Student: What is the starting design, and how does it sit on its target?

The target is a rhodanese domain-containing protein: MTTIGTLQRLSAASLSKLLLAAQEATAAGDPTIAVIDVRDDDYIGGHIKGSVNVPSRTLDAMLPTLVRQLQDKETVVFHCALSQQRGPAAALRYIRERERILSANKKAARPETDGAGADPGEGAAAKEQKVFVLDRGFVGWQEAYGTDERLTEDYRKELWEGGY

The starting design is a 92-residue minibinder: DEAARERLKDEFWAAFRDYLGLLALVEELKARRGAGDEYRDRLIREFRRRFRRFERQFERLEEEQKRFPSRIFKYARDELRDNIKFIRRGLA

This is the structural model for those sequences.
Amino acid sequence: MTTIGTLQRLSAASLSKLLLAAQEATAAGDPTIAVIDVRDDDYIGGHIKGSVNVPSRTLDAMLPTLVRQLQDKETVVFHCALSQQRGPAAALRYIRERERILSANKKAARPETDGAGADPGEGAAAKEQKVFVLDRGFVGWQEAYGTDERLTEDYRKELWEGGY
Amino acid sequence: DEAARERLKDEFWAAFRDYLGLLALVEELKARRGAGDEYRDRLIREFRRRFRRFERQFERLEEEQKRFPSRIFKYARDELRDNIKFIRRGLA
Repeated sequence: MTTIGTLQRLSAASLSKLLLAAQEATAAGDPTIAVIDVRDDDYIGGHIKGSVNVPSRTLDAMLPTLVRQLQDKETVVFHCALSQQRGPAAALRYIRERERILSANKKAARPETDGAGADPGEGAAAKEQKVFVLDRGFVGWQEAYGTDERLTEDYRKELWEGGY
Repeated sequence: DEAARERLKDEFWAAFRDYLGLLALVEELKARRGAGDEYRDRLIREFRRRFRRFERQFERLEEEQKRFPSRIFKYARDELRDNIKFIRRGLA
């Protein structure tokens, strides 16, 4: 069972490599990695290029939609400013909602039958998805990659240099 | 001044790492509830030692943060305070 303490964390360096590799794979179509930034009023000073802001205050309402929109992603990364509360909570809520939706779909596709064997390996297997929290959040990210325009968008260097 | 600010940032990151370690111990102790073995007793002693150290660490950081008021430091302080309360309620 996944808990806040057992969530997988990804360093900024590792995420940067994944994002750069995804940019190079343009011939493969849509990228297989998604970054979800759950900052609220503190969604300022830039963001990871290509990330989607889903403010943590709206997350409960957005979870079912988010699970469906991200179903084809191999990797999903959540973060907030520090990745200490909102980011980890969002990742856990997403994992739990995805499990609920996948379980419900399995029931609907395979109603209870006497004697019928389920074939767990054939055809309709759910795609494996890795869910991470970006360690140290956007605060940590911008220290390493804030000025890298391949990886960070709308960066406000003066905000961060001022000791925000 | 700037070096001190950077050291404080590192200390807050380390404190959060320590919190995650304490949370893992709490989960292990919950999984062994009802077991009366020597391993569980060692985990309890380890948890008590680390939690006391963590509380003293937080007290120090809370005091030092006052010298560097910033939105990020205040947020980190408040989150750690909540984490301490969460651990205490989980043990009650």

Tutor: It docks through helices 1 and 3. On helix 1, Lys9 forms a salt bridge with target Glu143, and Trp13 rests on target Leu82, Arg136 and Val139. Helix 3 runs past the target's Gln84 and Gln85 and its terminal Tyr164. All structures and effects on binding here are computed, not measured.

Student: Take lysine in place of the binder's Leu23, which lies against target Gly5.

Tutor: It scores below the start, with no reliable docking. A charged side chain may suit the exposed backbone at glycine less well than leucine does.

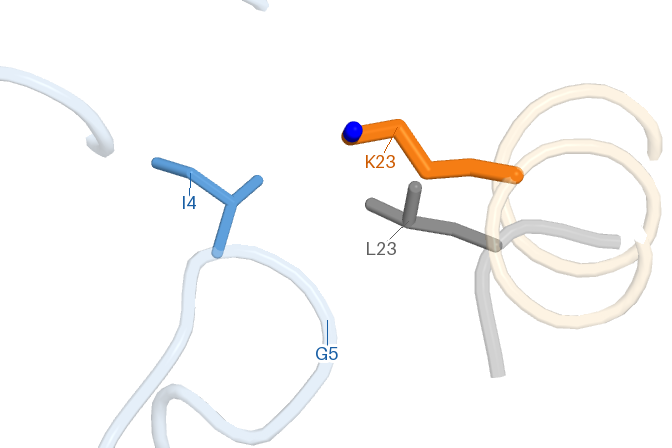
Lysine in place of Leu23 near target Ile4 and Gly5, with the old side chain gray, the new one orange and target residues blue. Throughout, dashed lines are the polar contacts of just the one model drawn; only those that persist from model to model count as bonds in the text.

Student: And leucine in place of Ile72, which contacts target Val139 and Tyr164?

Tutor: The ranking is essentially unchanged, so the start remains the working design. Leucine keeps those partners, and binder Ser70 gains a hydrogen bond to target Gly163's backbone. Either hydrophobic shape seems to fit.

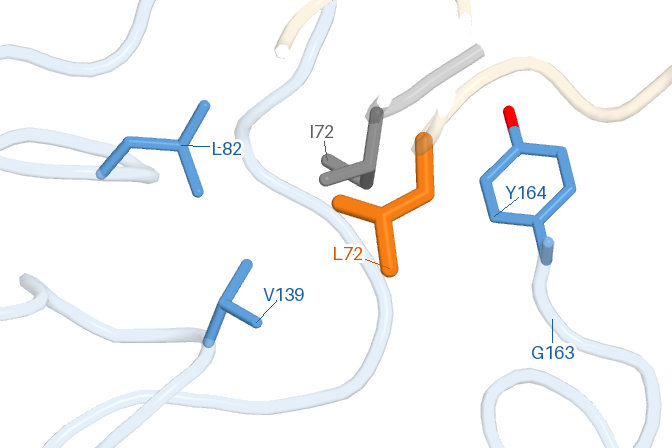
Leucine in place of Ile72, with target Val139 and Tyr164.

Student: What about threonine in place of Leu23, by target Gly5, and tyrosine in place of Ala76, which grazes target Leu82 and Gln84?

Tutor: That mutant ranks lower, and its placement is uncertain. Threonine may cover too little, or the rigid ring may fit poorly.

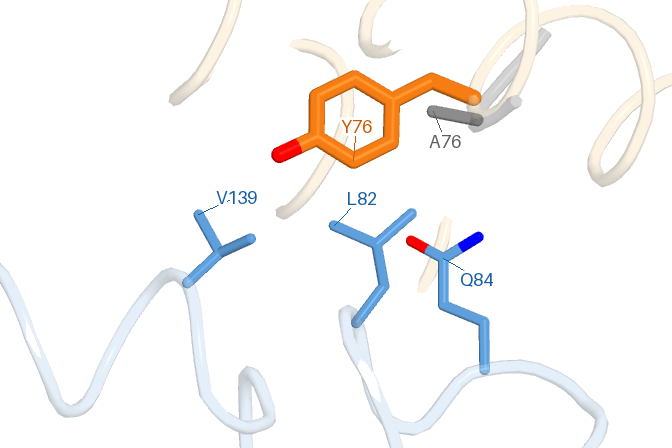
Tyrosine in place of Ala76, overlaid on the working design's pose by target Leu82 and Gln84.

Student: Suppose we put alanine in place of Ser70, a loop residue just brushing target Gly163 and Tyr164.

Tutor: A predicted loss, without a dependable pose. So light a contact hardly explains it; the hydroxyl might help shape the binder's loop.

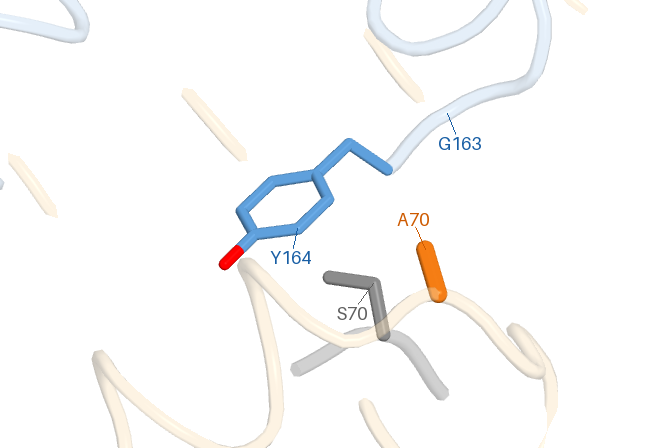
Alanine in place of Ser70, near target Gly163 and Tyr164.

Student: Consider aspartate in place of Tyr75, and alanine in place of both Glu79 and Ile87. Tyr75 touches target Leu82 and hydrogen-bonds to target Arg86, Glu79 engages target Gln84 and Gln85, and Ile87 has no lasting partner.

Tutor: The modelled interface deteriorates sharply, and no trustworthy pose emerges. Removing aromatic surface and hydrogen bonds together probably costs too much.

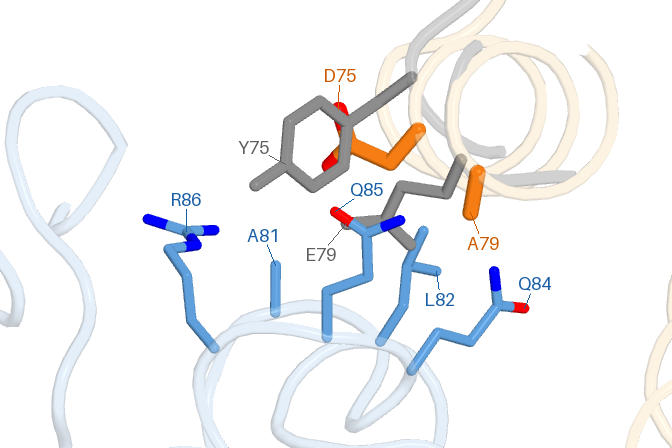
Alanine in place of Glu79 and aspartate in place of Tyr75, overlaid on the working design's pose by target Leu82, Gln84, Gln85 and Arg86.

Student: How about methionine in place of Leu23, Ser70 and Arg71? The first meets target Gly5, and the others lie by target Tyr164.

Tutor: It scores far below the working design, with docking unresolved. Arginine can lie favorably against an aromatic ring, but its loss is only one possible cause.

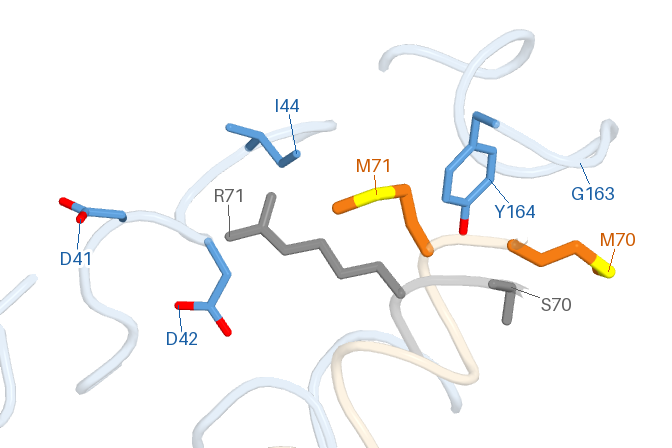
Methionine in place of Arg71 and Ser70, near target Asp42, Gly163 and Tyr164.

Student: Then valine in place of Leu20, aspartate in place of Arg71 and alanine in place of Glu79? The originals touch target Arg9, Tyr164 and the Gln84–Gln85 pair, respectively.

Tutor: A large predicted loss, with no convincing pose. Every side chain gets shorter, so the binder may stop reaching its partners.

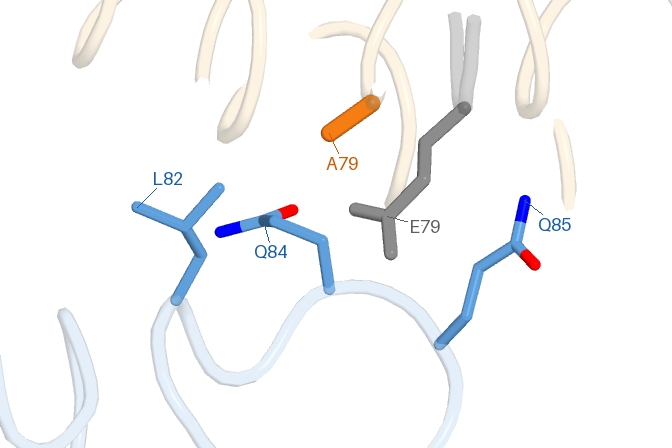
Alanine in place of Glu79, near target Leu82, Gln84 and Gln85.

Student: What of tryptophan in place of Leu20, lysine in place of Glu64 and alanine in place of Asp82? Leu20 leans on target Arg9, Glu64 has no regular contact, and Asp82 skims target Gln85.

Tutor: The modelled interface improves, and this becomes the working design. Trp20 spans target Ile4, Arg9, Gln84 and Pro88 and hydrogen-bonds to Gln84. Binder Glu27 reaches target Thr3, while binder Glu79 leaves Gln85. Lys64 and Ala82 add no contacts, so the broad ring is the likeliest contributor, though it isn't tested alone.

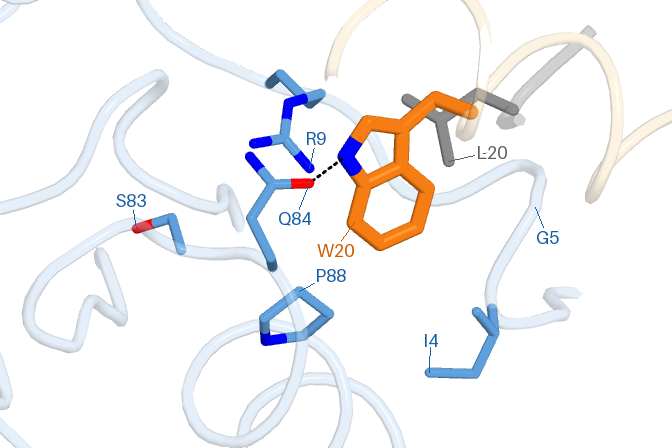
Tryptophan in place of Leu20, with target Ile4, Arg9, Gln84 and Pro88.

Student: And glutamine in place of Arg5, which has no stable target partner, with aspartate in place of Ala76, at the edge of target Leu82?

Tutor: It ranks much lower, and its position cannot be trusted. Burying a charge beside leucine could be costly, although the glutamine may matter too.

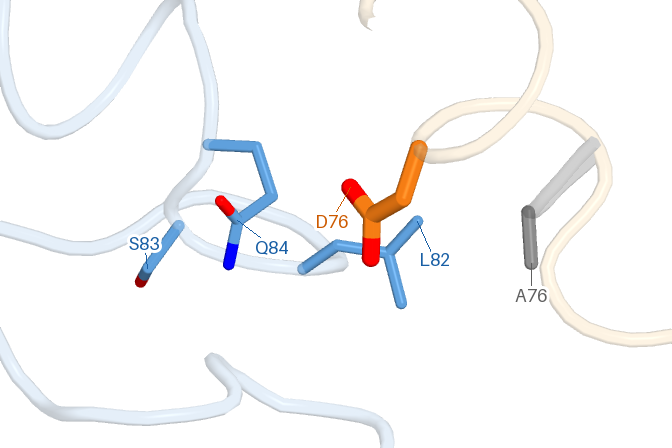
Aspartate in place of Ala76, overlaid on the working design's pose by target Leu82 and Gln84.

Student: Take phenylalanine in place of Lys9, the partner of target Glu143, and asparagine in place of Tyr19, which brushes target Gln84 and Gln85.

Tutor: This scores below the working design. Phe9 only grazes target Val139, and Asn19 has no steady partner. Binder Tyr75 picks up target Asp42, but that apparently cannot offset the missing salt bridge.

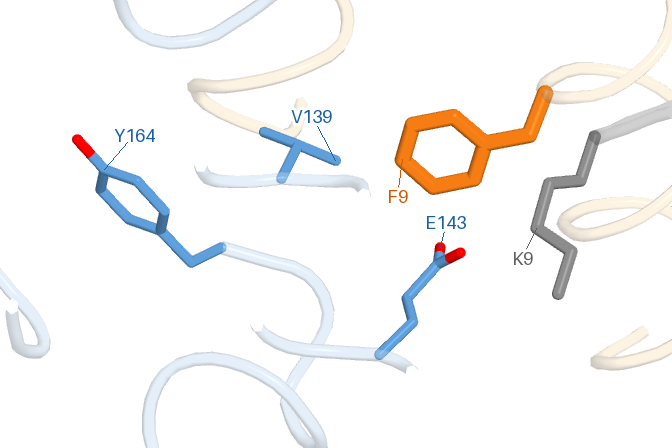
Phenylalanine in place of Lys9, near target Val139 and Glu143.

Student: What about aspartate in place of Glu79, which now rests on target Leu82?

Tutor: A predicted gain, and we carry it forward. Asp79 nestles against target Gln84 and Gln85, with a backbone hydrogen bond to Gln85. Binder Glu27 adds target Gly5, though Trp20 loses some packing. The shorter acid seems to fit this polar loop better.

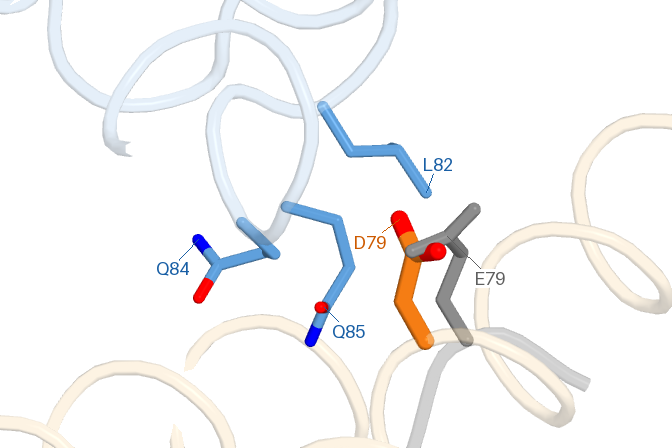
Aspartate in place of Glu79, with target Leu82, Gln84 and Gln85.

Student: Consider leucine in place of Lys9, paired with target Glu143, and lysine in place of Glu27, which hydrogen-bonds to target Thr3 and touches Gly5 and Thr6.

Tutor: The mutant ranks lower. Leu9 scarcely reaches Glu143, and Lys27 keeps only Thr6. Losing the salt bridge, the hydrogen bond or both plausibly explains it.

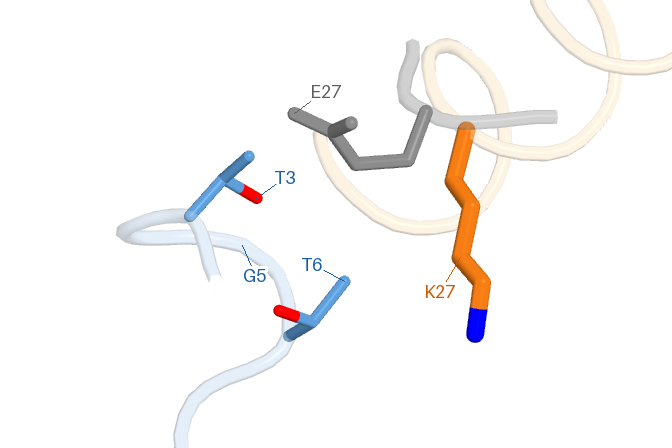
Lysine in place of Glu27, near target Thr3, Gly5 and Thr6.

Student: And tyrosine in place of both Phe16 and Arg17, with histidine in place of Asn83? Phe16 meets target Gln84, Arg17 sits near the like-charged target Arg136, and Asn83 hydrogen-bonds to target Gln85.

Tutor: The modelled interface deteriorates badly. Tyr16 still touches Gln84, Tyr17 hydrogen-bonds to target Asp135 and Arg136, and His83 switches to Gln84. However, binder Glu27 and Asp79 lose their hydrogen bonds, suggesting that the new contacts disturb the wider fit.

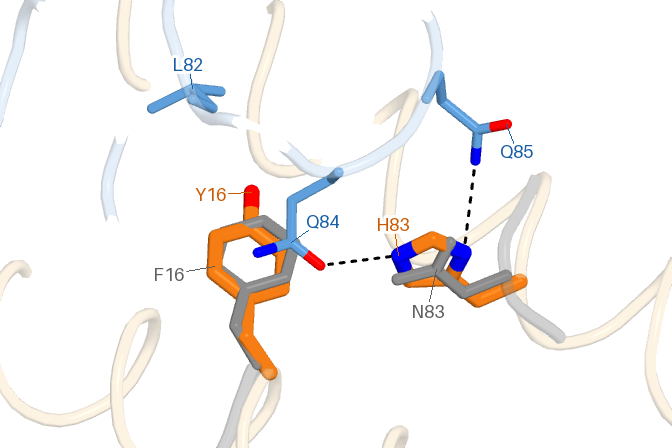
Histidine in place of Asn83 and tyrosine in place of Phe16, near target Gln84 and Gln85.

Student: How about leucine in place of Ile72 with methionine in place of Ala76? Ile72 now touches target Val139, Trp160 and Tyr164, with a backbone hydrogen bond to the last; Ala76 hardly reaches target Leu82.

Tutor: It scores above the working design and replaces it. Leu72 keeps its packing with Val139 and Tyr164, and Met76 settles on Leu82. Binder Trp20 regains target Ile4 and Gln84, and binder Tyr75 meets Tyr164, though the backbone bonds at 72 and 79 go. Leucine alone was neutral in the starting design, so flexible methionine filling a hydrophobic gap is the likelier cause.

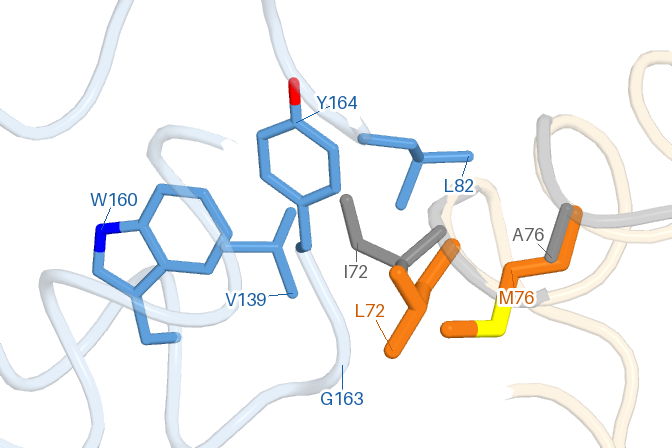
Leucine in place of Ile72 and methionine in place of Ala76, with target Leu82, Val139 and Tyr164.

Student: Suppose we put arginine in place of Glu6, valine in place of Phe16 and alanine in place of Asp79. Glu6 has no settled contact, Phe16 touches target Gln84, and Asp79 meets target Leu82, Gln84 and Gln85.

Tutor: That brings a large predicted loss. Arg6 finds no partner, Val16 and Ala79 touch only Gln84, and binder Trp20 lets go of target Ile4 and Gln84. The smaller side chains may leave that region poorly supported.

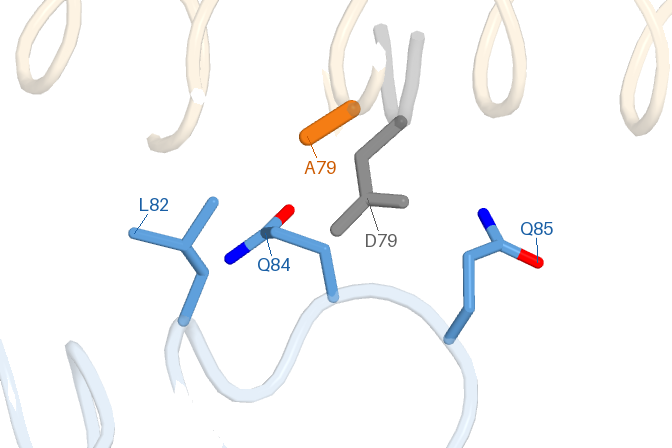
Alanine in place of Asp79, near target Leu82, Gln84 and Gln85.

Student: What of phenylalanine in place of Trp13, methionine in place of Arg17 and glutamine in place of Met76? Trp13 covers target Leu82, Arg136 and Val139, Arg17 neighbors Arg136, and Met76 lies on Leu82.

Tutor: It ranks far lower, with no credible docking. Reduced hydrophobic cover on Leu82 may outweigh any relief from charge repulsion.

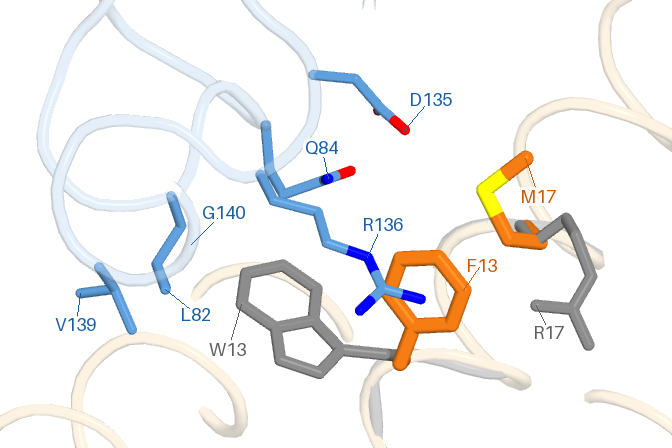
Phenylalanine in place of Trp13 and methionine in place of Arg17, overlaid on the working design's pose by target Leu82, Arg136 and Val139.

Student: And tyrosine in place of Asn83, which hydrogen-bonds to target Gln85?

Tutor: It scores far below the working design. Tyr83 hydrogen-bonds to target Gln84 and touches both glutamines, while binder Asp79 leaves target Leu82. The contacts don't readily explain so large a drop; the ring may crowd the loop.

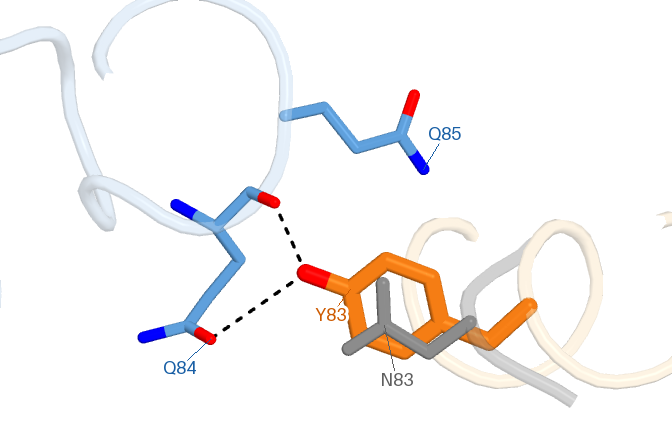
Tyrosine in place of Asn83, with target Gln84 and Gln85.

Student: What about leucine in place of Phe16, which rests against target Gln84?

Tutor: The modelled interface deteriorates greatly. Leu16 still touches Gln84, but binder Trp20 loses its hydrogen bond to that residue and its contact with target Ile4. Phenylalanine's flat, nonpolar ring may hold its neighbor in position.

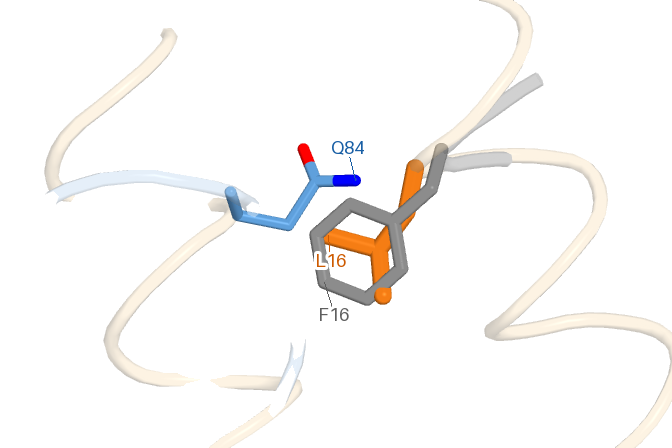
Leucine in place of Phe16, with target Gln84.

Student: Which design comes out best overall?

Tutor: The one carrying Trp20, Lys64, Leu72, Met76, Asp79 and Ala82. It ranks far higher than the start, with a confidently predicted interface.

Its sequence is: DEAARERLKDEFWAAFRDYWGLLALVEELKARRGAGDEYRDRLIREFRRRFRRFERQFERLEEKQKRFPSRLFKYMRDDLRANIKFIRRGLA

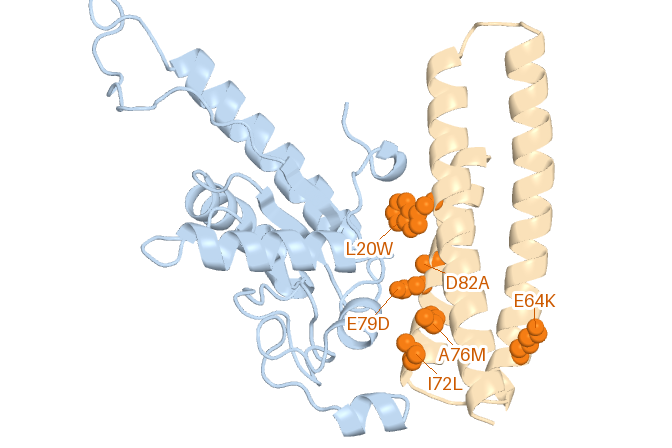
The final complex, with the target pale blue, the binder pale orange and side chains that differ from the start as orange spheres.

Student: So what does this target want from a binder?

Tutor: The predictions favor aromatics on helix 1: Trp13 over target Leu82 and Val139, Phe16 against target Gln84, and Trp20 between target Ile4, Arg9 and Pro88. Around them, Lys9 pairs with target Glu143, Leu23 covers target Gly5, and Glu27 hydrogen-bonds to target Thr3.

On helix 3, they favor Arg71, Leu72 and Tyr75 around target Tyr164, a flexible hydrophobic Met76 on target Leu82, and short polar Asp79 and Asn83 by the target's glutamines.

Single mutations argue against leucine at 16, lysine at 23, alanine at 70 and tyrosine at 83. Combined mutants suggest, less firmly, avoiding loss of the charge at 9, polar residues at 76 and alanine at 79.